# Minibinder design against the Pantoea toxin CcdB

The starting design is a 71-residue minibinder with three helices, modelled against the toxin CcdB from Pantoea.

Target sequence: MQFDVFSHKNSNPYPLLIEVQSDIIDLPGRRVMVPLVHHESFSEKVSNDLCPEIRINNETYRAVIYAIGTVPERFLTEVVGDVSHHGNEIKDALYRMIWGF

Starting binder sequence: DSSDDDDVAFFLKTAAIVEQMDEKEIKKYFRKMRKFIKKVEKKNGGKLSFEELLAALASNRRELVALLLSS

Co-folded model of the target and the binder:
Amino acid sequence: MQFDVFSHKNSNPYPLLIEVQSDIIDLPGRRVMVPLVHHESFSEKVSNDLCPEIRINNETYRAVIYAIGTVPERFLTEVVGDVSHHGNEIKDALYRMIWGF
Amino acid sequence: DSSDDDDVAFFLKTAAIVEQMDEKEIKKYFRKMRKFIKKVEKKNGGKLSFEELLAALASNRRELVALLLSS
């Protein structure tokens, strides 16, 4: 479901993925995902407006929206969180990427 | 399926490359993505919804990364 956080079989170096696909889009067997990276591994020069900060289980991640891709569903192991409370920040960053505003 | 494994490996490899980009490089990549979006809409014969464009970007990651590396 949109904004669910998944673990996946090949967790290194991206242990977690956010599903950003709307439920109205049909991509059989695949899901549109944005990778999360640990905040401390990410460039301090990139603003949160471009790569939102995401908090999961007392850890801070950055959503690398421009690394967006599809992942086969069989590679997703379990839902480990829901970040819909970051949904506006994630959508704003995606709008900026797609439309430039 | 081995094509699925290749896609996941490519996704993870390219994500590692793009995560190290600074803000200037990211904005340059955004401009290349928007050019790709205009191409997709032109082939479609009209505008697409946000969700359709997002799926198009995600589904064409290989072409987009090639554009990034061609700088």

Helix 1 of the binder lies across the target's strands, with its acidic beginning near target R30 and R74 and its far end against target Y14 and F42. Helix 2 runs past target L50 and Y66 to the target's C-terminal helix. Helix 3 meets that same helix around target I98 and continues to the strand at target G69.

All structures and outcomes here are computed, not measured, with each mutation's effect inferred from a prediction of the complex. Each trial mutates the template, meaning the best binder so far, and is compared with it.

## 1. D22->W and E51->V

Binder D22, in the loop after helix 1, only grazes target V46, while E51 in helix 3 rests against target I25. Predicted binding is reduced, and the starting design remains the template.

The tryptophan merely brushes target K45, and the valine finds no lasting partner. Binder A16 and E19 also lose their hydrogen bonds to target Y14. Both mutations seem to add hydrophobic surface without burying it, though their effects cannot be separated.

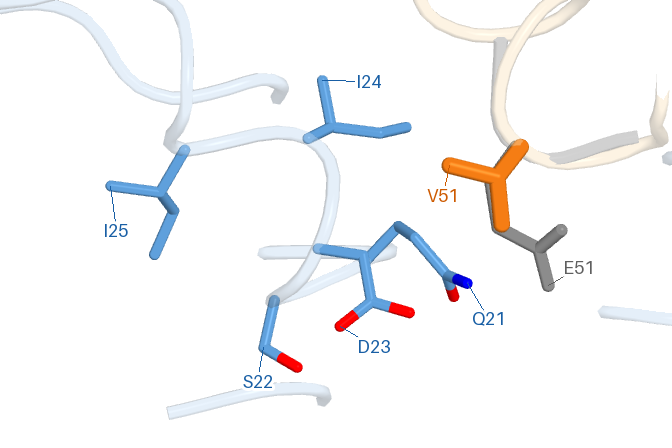
E51->V beside target S22, D23, I24 and I25, with the old side chain in gray, the new one in orange and target residues in blue. Throughout, dashed lines are the polar contacts of just the one model drawn; some don't hold up in repeat predictions, and the text doesn't count them.

## 2. F30->R

Binder F30, in helix 2, sits among target L50, Y66 and M97. The result is a predicted loss, so the phenylalanine stays.

The arginine hydrogen-bonds to target Y66 and reaches target G100, but leaves L50 and M97. Nearby, binder R34 loses its hydrogen bonds to the target backbone. A polar contact appears to be a poor substitute for a ring in this hydrophobic patch.

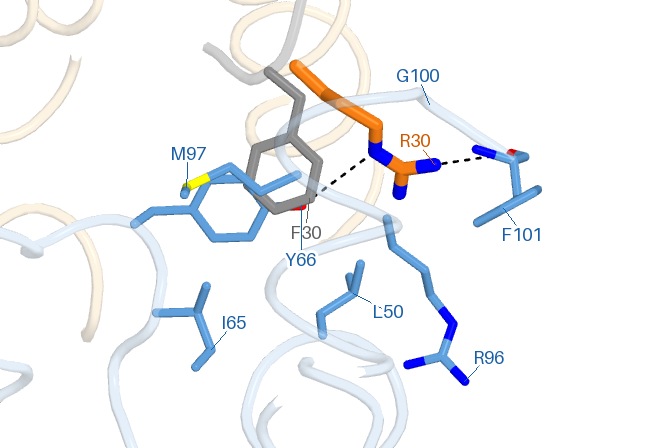
F30->R among target L50, Y66, M97 and G100.

## 3. D4->F

Near the start of helix 1, binder D4 forms salt bridges with target R30 and R74 and touches target P72 and F75. Replacing it is predicted to be neutral, and the template is kept.

The phenylalanine gives up the salt bridges and lies against target H8 and F75. Aromatic packing may offset the lost charge pairing, or salt bridges this near the chain's end may contribute little.

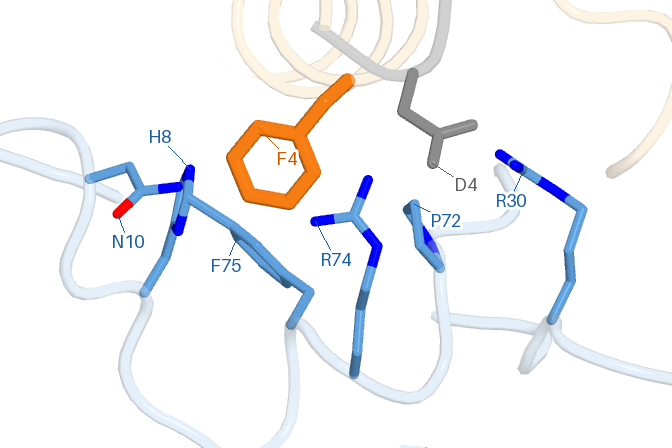
D4->F with target H8, R30, R74 and F75.

## 4. R34->W

From helix 2, binder R34 hydrogen-bonds to the backbone of target R96 and M97 and lies along target I98, W99 and G100. Predicted binding is reduced, and the mutation is dropped.

Tryptophan keeps the bond to target M97 but loses the bond to R96 and the contact with W99. The end of a helix exposes backbone carbonyls, which arginine's positive charge and multiple donors probably satisfy better than an indole can.

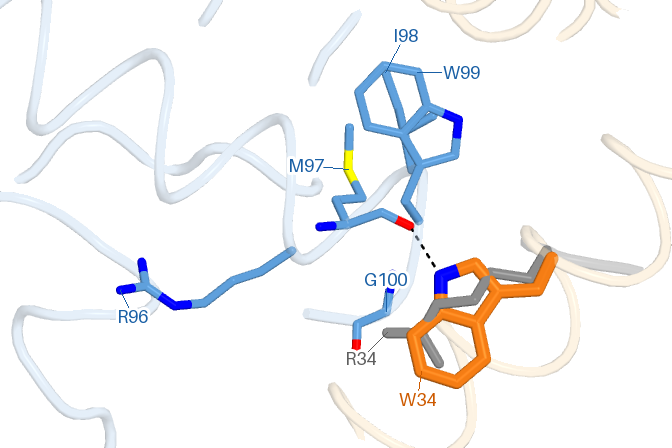
R34->W next to target R96, M97, I98, W99 and G100.

## 5. D7->A

Binder D7, in helix 1, makes a salt bridge with target R30. The mutation is predicted to be deleterious, so D7 is retained.

Alanine hardly reaches the target arginine, and binder E19 and M33 lose contacts farther away. The missing charge pair is the simplest explanation, since the methyl group offers little in return.

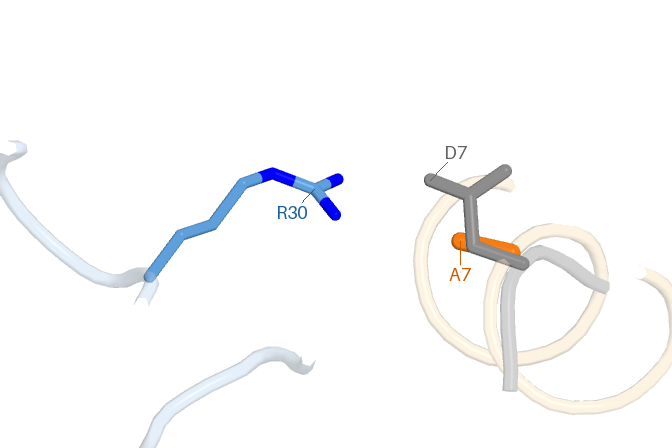
D7->A opposite target R30.

## 6. D7->N and E19->Y

This trial changes binder D7, the partner of target R30, together with E19 at the far end of helix 1, which hydrogen-bonds to target Y14 and lies against Y14 and F42. The pair gives a predicted loss and is not adopted.

Asparagine resembles aspartate in shape but has no charge, and it only skims target R30. The tyrosine contacts target V37 and F42 while leaving Y14. The lost salt bridge could account for the result, as in trial 5, but the tyrosine may contribute.

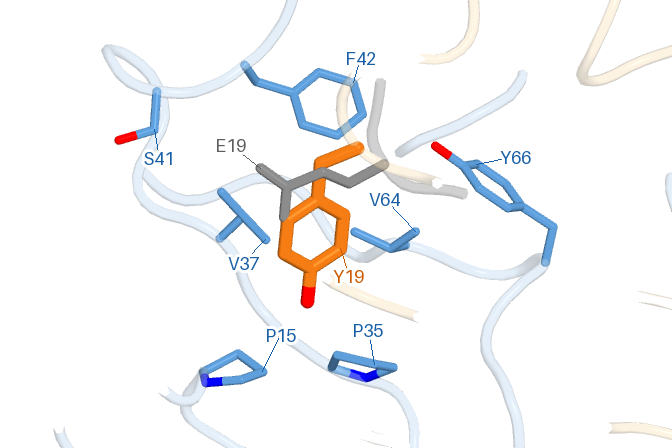
E19->Y near target V37, S41 and F42.

## 7. L54->K

Binder L54, in helix 3, is surrounded by target V20, I68, L94 and I98. Predicted binding is sharply reduced, and leucine stays.

The variant cannot be placed reliably on the target, so its contacts are unknown. Lysine would bring a charge into a hydrophobic pocket, and the cost of stripping away its water is the likely cause.

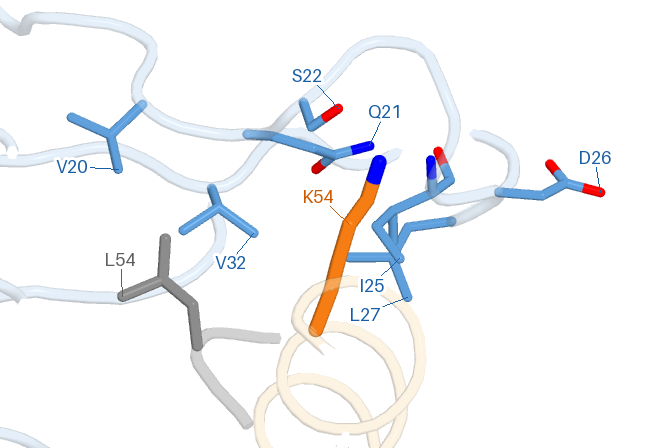
L54->K near target V20, I25, L27 and V32, with the variant superimposed on the template's pose.

## 8. L12->F

In the middle of helix 1, binder L12 touches target H8, N10 and Y14. Predicted binding is improved, and the variant becomes the template.

Phenylalanine keeps target H8 and Y14, trades N10 for N12, and extends to L17 and F75. A backbone hydrogen bond also appears between binder A58 and target T70. The larger, flat side chain probably fills this partly aromatic recess more completely than leucine does.

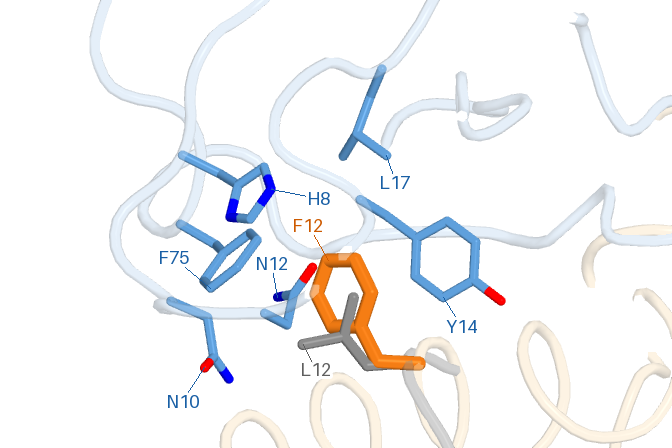
L12->F among target H8, N12, Y14, L17 and F75.

## 9. I26->L and A56->V

Binder I26, in helix 2, contacts target V46 and Y66, whereas A56 in helix 3 has no consistent target partner. Together the mutations bring a large predicted loss, and both are discarded.

Leucine retains Y66 but loses V46, and binder E23 also parts from target V46. The valine makes no lasting target contact. These shifts hardly explain so large an effect. Valine's poorer fit to helices might disturb the binder's own fold, but neither mutation is tested alone.

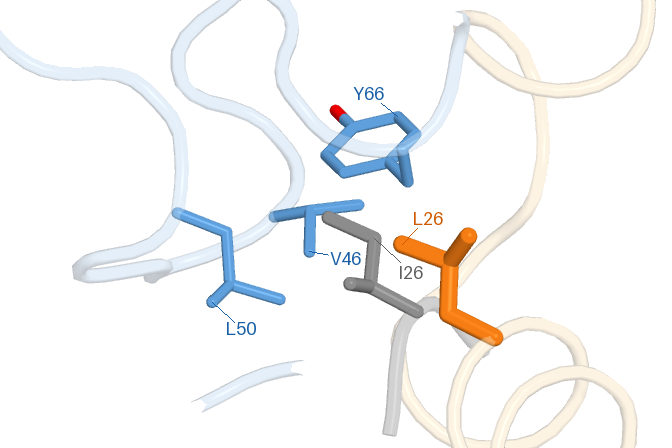
I26->L with target V46, L50 and Y66.

## 10. F12->L and R34->L

Binder F12 occupies the recess bounded by target H8, N12, Y14, L17 and F75, while R34 bonds to the backbone of target R96 and M97. Predicted binding is greatly reduced, so the template keeps both residues.

The leucine at 12 reaches only target H8 and Y14. The leucine at 34 touches target W99 but cannot hydrogen-bond through its side chain. Undoing trial 8 presumably explains part of the loss, and leaving the end of the target helix uncapped may add the rest.

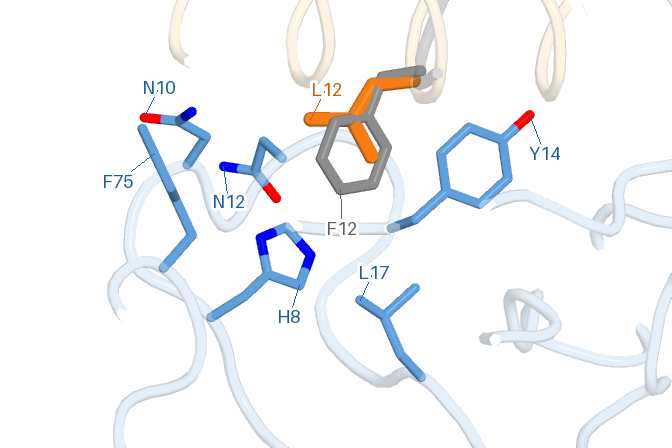
F12->L among target H8, Y14, L17 and F75.

## 11. V18->L

Binder V18, late in helix 1, leans on target Y66 and A67. Predicted binding is unchanged, and the template stands.

Leucine meets the same target residues. The site seems to accept a slightly longer aliphatic side chain without offering it anything more to grip.

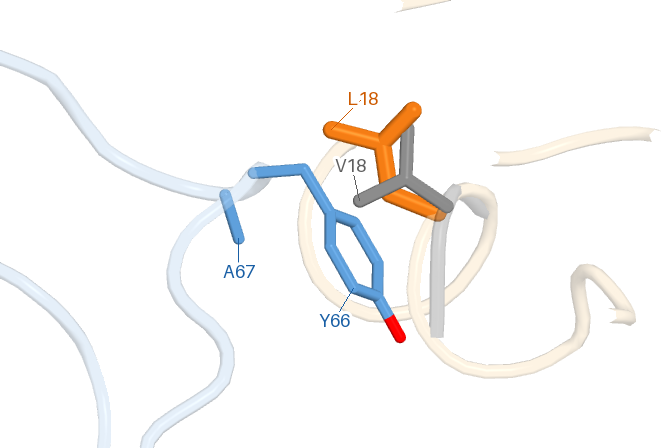
V18->L beside target Y66 and A67.

## 12. V8->G and E19->K

Both positions are in helix 1, where binder V8 covers target P72 and F75, and E19 engages target Y14 and F42. The combination is predicted to be strongly deleterious and is set aside.

Glycine leaves the target, and lysine touches only target V37. Binder D4 also loses its salt bridge to target R74, and F12 separates from target Y14. Helix 1 may be loosened at both ends, by a flexible glycine at one and a charge reversal at the other, with the share of each unknown.

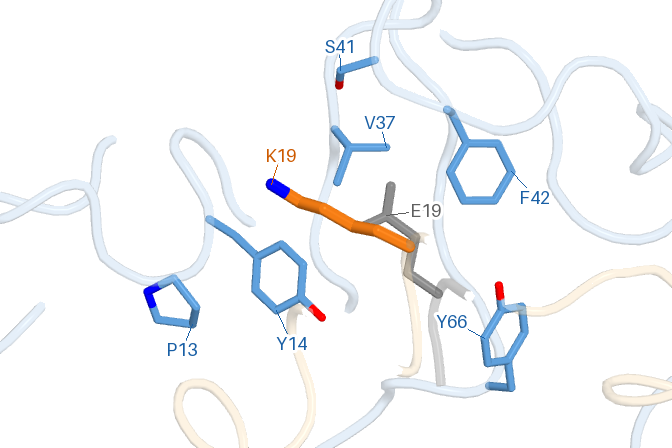
E19->K near target Y14, V37 and F42.

## 13. D7->Y

Here the salt bridge from binder D7 to target R30 is exchanged for an aromatic side chain. Predicted binding is reduced, and aspartate remains.

Tyrosine hydrogen-bonds to target H8 and contacts target V71, P72 and F75. However, binder F12 loses H8 and F75, binder F11 loses target L17, and binder R61 now lies near the like charge of target R30. The ring seems to compete with its neighbours. It also lacks a negative charge, as do the alanine and asparagine tried here.

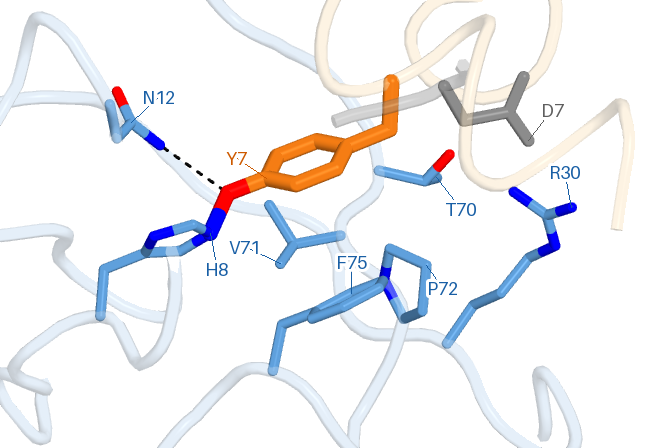
D7->Y with target H8, R30, V71, P72 and F75.

## 14. E19->W and Y29->F

Binder E19 contacts target Y14 and F42, while Y29 in helix 2 makes only glancing contact with target Y66. A large predicted loss follows, and neither mutation is kept.

The phenylalanine settles against target Y66. The tryptophan moves to target P13, V37 and S41, without a hydrogen bond to Y14, and binder F12 loses target N12, L17 and F75. The bulky indole may dislodge helix 1, although position 19 is never changed in isolation.

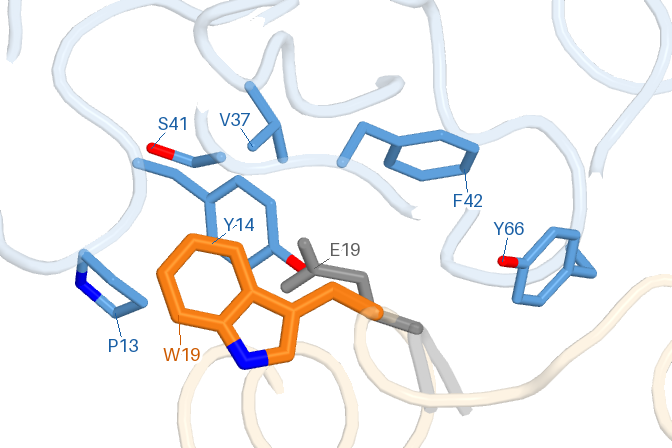
E19->W near target P13, Y14, V37 and S41.

## 15. A15->L

Binder A15, in helix 1, sits against target Y14 and hydrogen-bonds to it through the backbone. There is no predicted gain or loss, so the template is unaltered.

Leucine reaches target P15, P35, V37 and V64. Meanwhile, binder F12 loses target N12 and L17, and binder A16 loses its bond to target Y14. The new hydrophobic contacts appear to be paid for by the neighbouring residues.

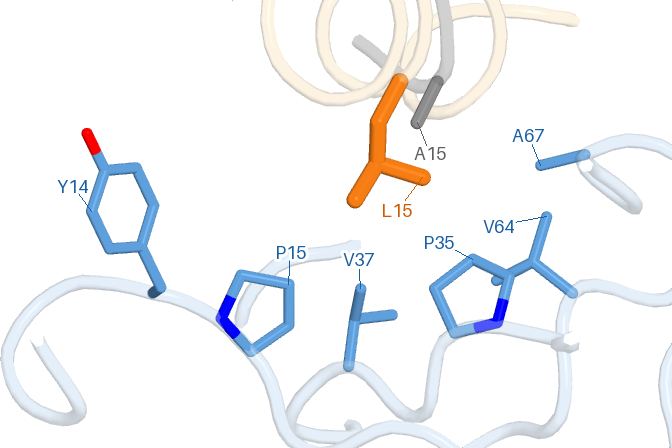
A15->L among target Y14, P15, P35, V37 and V64.

## 16. F11->N and E23->S

Binder F11, in helix 1, nestles among target L17, M33, P35, G69 and V71. At the start of helix 2, E23 lies against target V46 and L50 and hydrogen-bonds to target S47. Predicted binding is much reduced, and the variant is dropped.

The binder shifts on the target. Asparagine only brushes the target strand around G69, and serine scarcely reaches target K45. Emptying a hydrophobic pocket is a plausible cause, but the lost bonds to S47 could matter too.

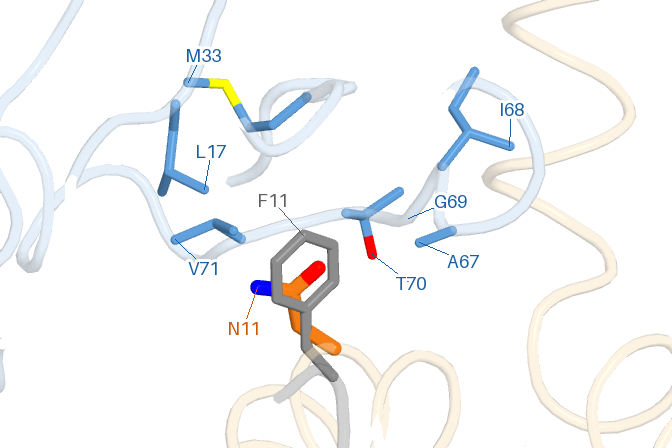
F11->N with target L17, M33, G69 and V71.

## 17. M21->F and R61->Q

Binder M21, in the loop after helix 1, touches target Y66. In helix 3, R61 lies against target A67 and hydrogen-bonds to the backbone of target I68. The pair yields a predicted gain and becomes the template.

Glutamine hydrogen-bonds to the backbone of both A67 and I68, while the phenylalanine only grazes target V46. Binder E19 gains target V37, and binder F30 gains target I65. An amide, able both to donate and to accept hydrogen bonds, may suit the exposed strand while removing a positive charge from the vicinity of target R30. Neither mutation can be credited alone.

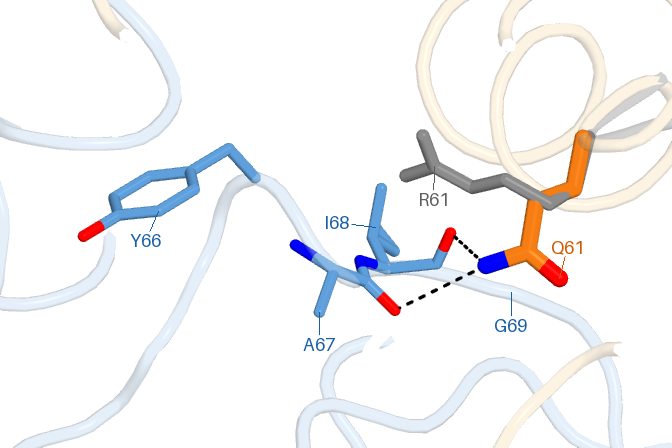
R61->Q beside target Y66, A67, I68 and G69.

## 18. F30->R

In this template, binder F30 contacts target L50, I65, Y66 and M97. The arginine is predicted to be deleterious, as in trial 2, and is not carried forward.

It hydrogen-bonds to target Y66 and to the backbone of target R96 and M97, yet gives up L50 and I65. Even these added polar contacts do not seem to repay the loss of hydrophobic packing.

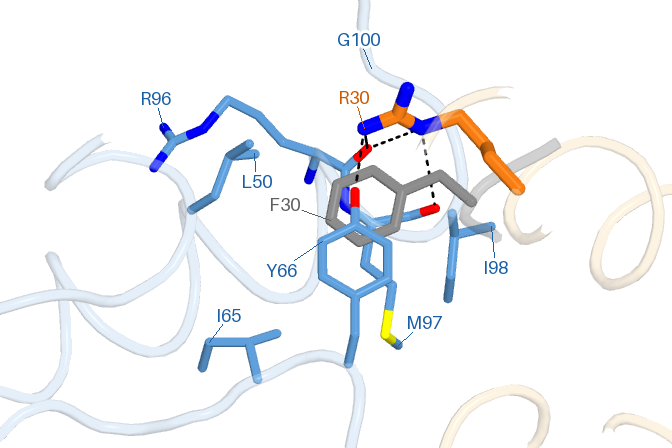
F30->R among target L50, I65, Y66, R96 and M97.

## The final design

The best design comes from trial 17 and carries L12->F, M21->F and R61->Q. Its modelled interface is confident, and its predicted binding is greatly improved over the start.

Final binder sequence: DSSDDDDVAFFFKTAAIVEQFDEKEIKKYFRKMRKFIKKVEKKNGGKLSFEELLAALASNQRELVALLLSS

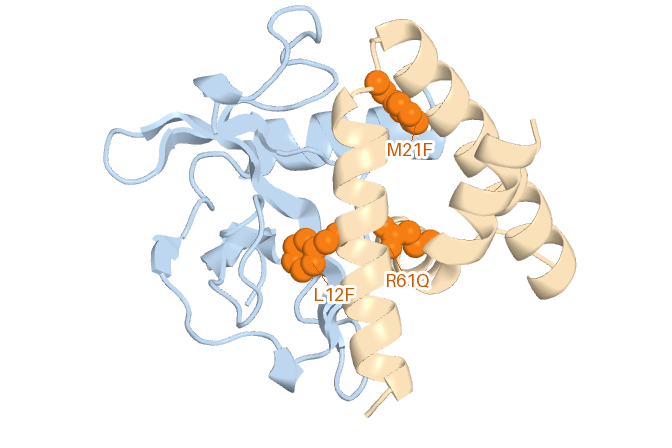
The whole final complex, with the target in pale blue, the binder in pale orange and the side chains that differ from the start as orange spheres.

## What the predictions favor against CcdB

The predictions favor hydrophobic side chains at the core of the interface: leucine at binder position 54 against target V20, I68, L94 and I98, and phenylalanine at 30 against target L50, Y66 and M97. Phenylalanine at 12 outperforms leucine beside target Y14, L17 and F75. Binder V8, F11 and I26 also look worth keeping, though they are only tested in pairs with other positions. Binder F50, L53 and L57 cover target I98 but are untested.

Around that core, the favored polar residues are aspartate at binder position 7, paired with target R30, and arginine at 34, capping the target's C-terminal helix. Glutamine at 61, along the backbone of target A67 and I68, is supported jointly with phenylalanine at 21. Glutamate is the safest choice at 19, facing target Y14, since every paired mutation involving it gives a predicted loss.

Binder positions 4, 15 and 18 tolerate the larger hydrophobic residues tried, without predicted benefit. The changes to avoid are positive charges at 30 or 54, loss of the acid at 7, hydrophobic replacements at 34, and added bulk that displaces neighbouring contacts.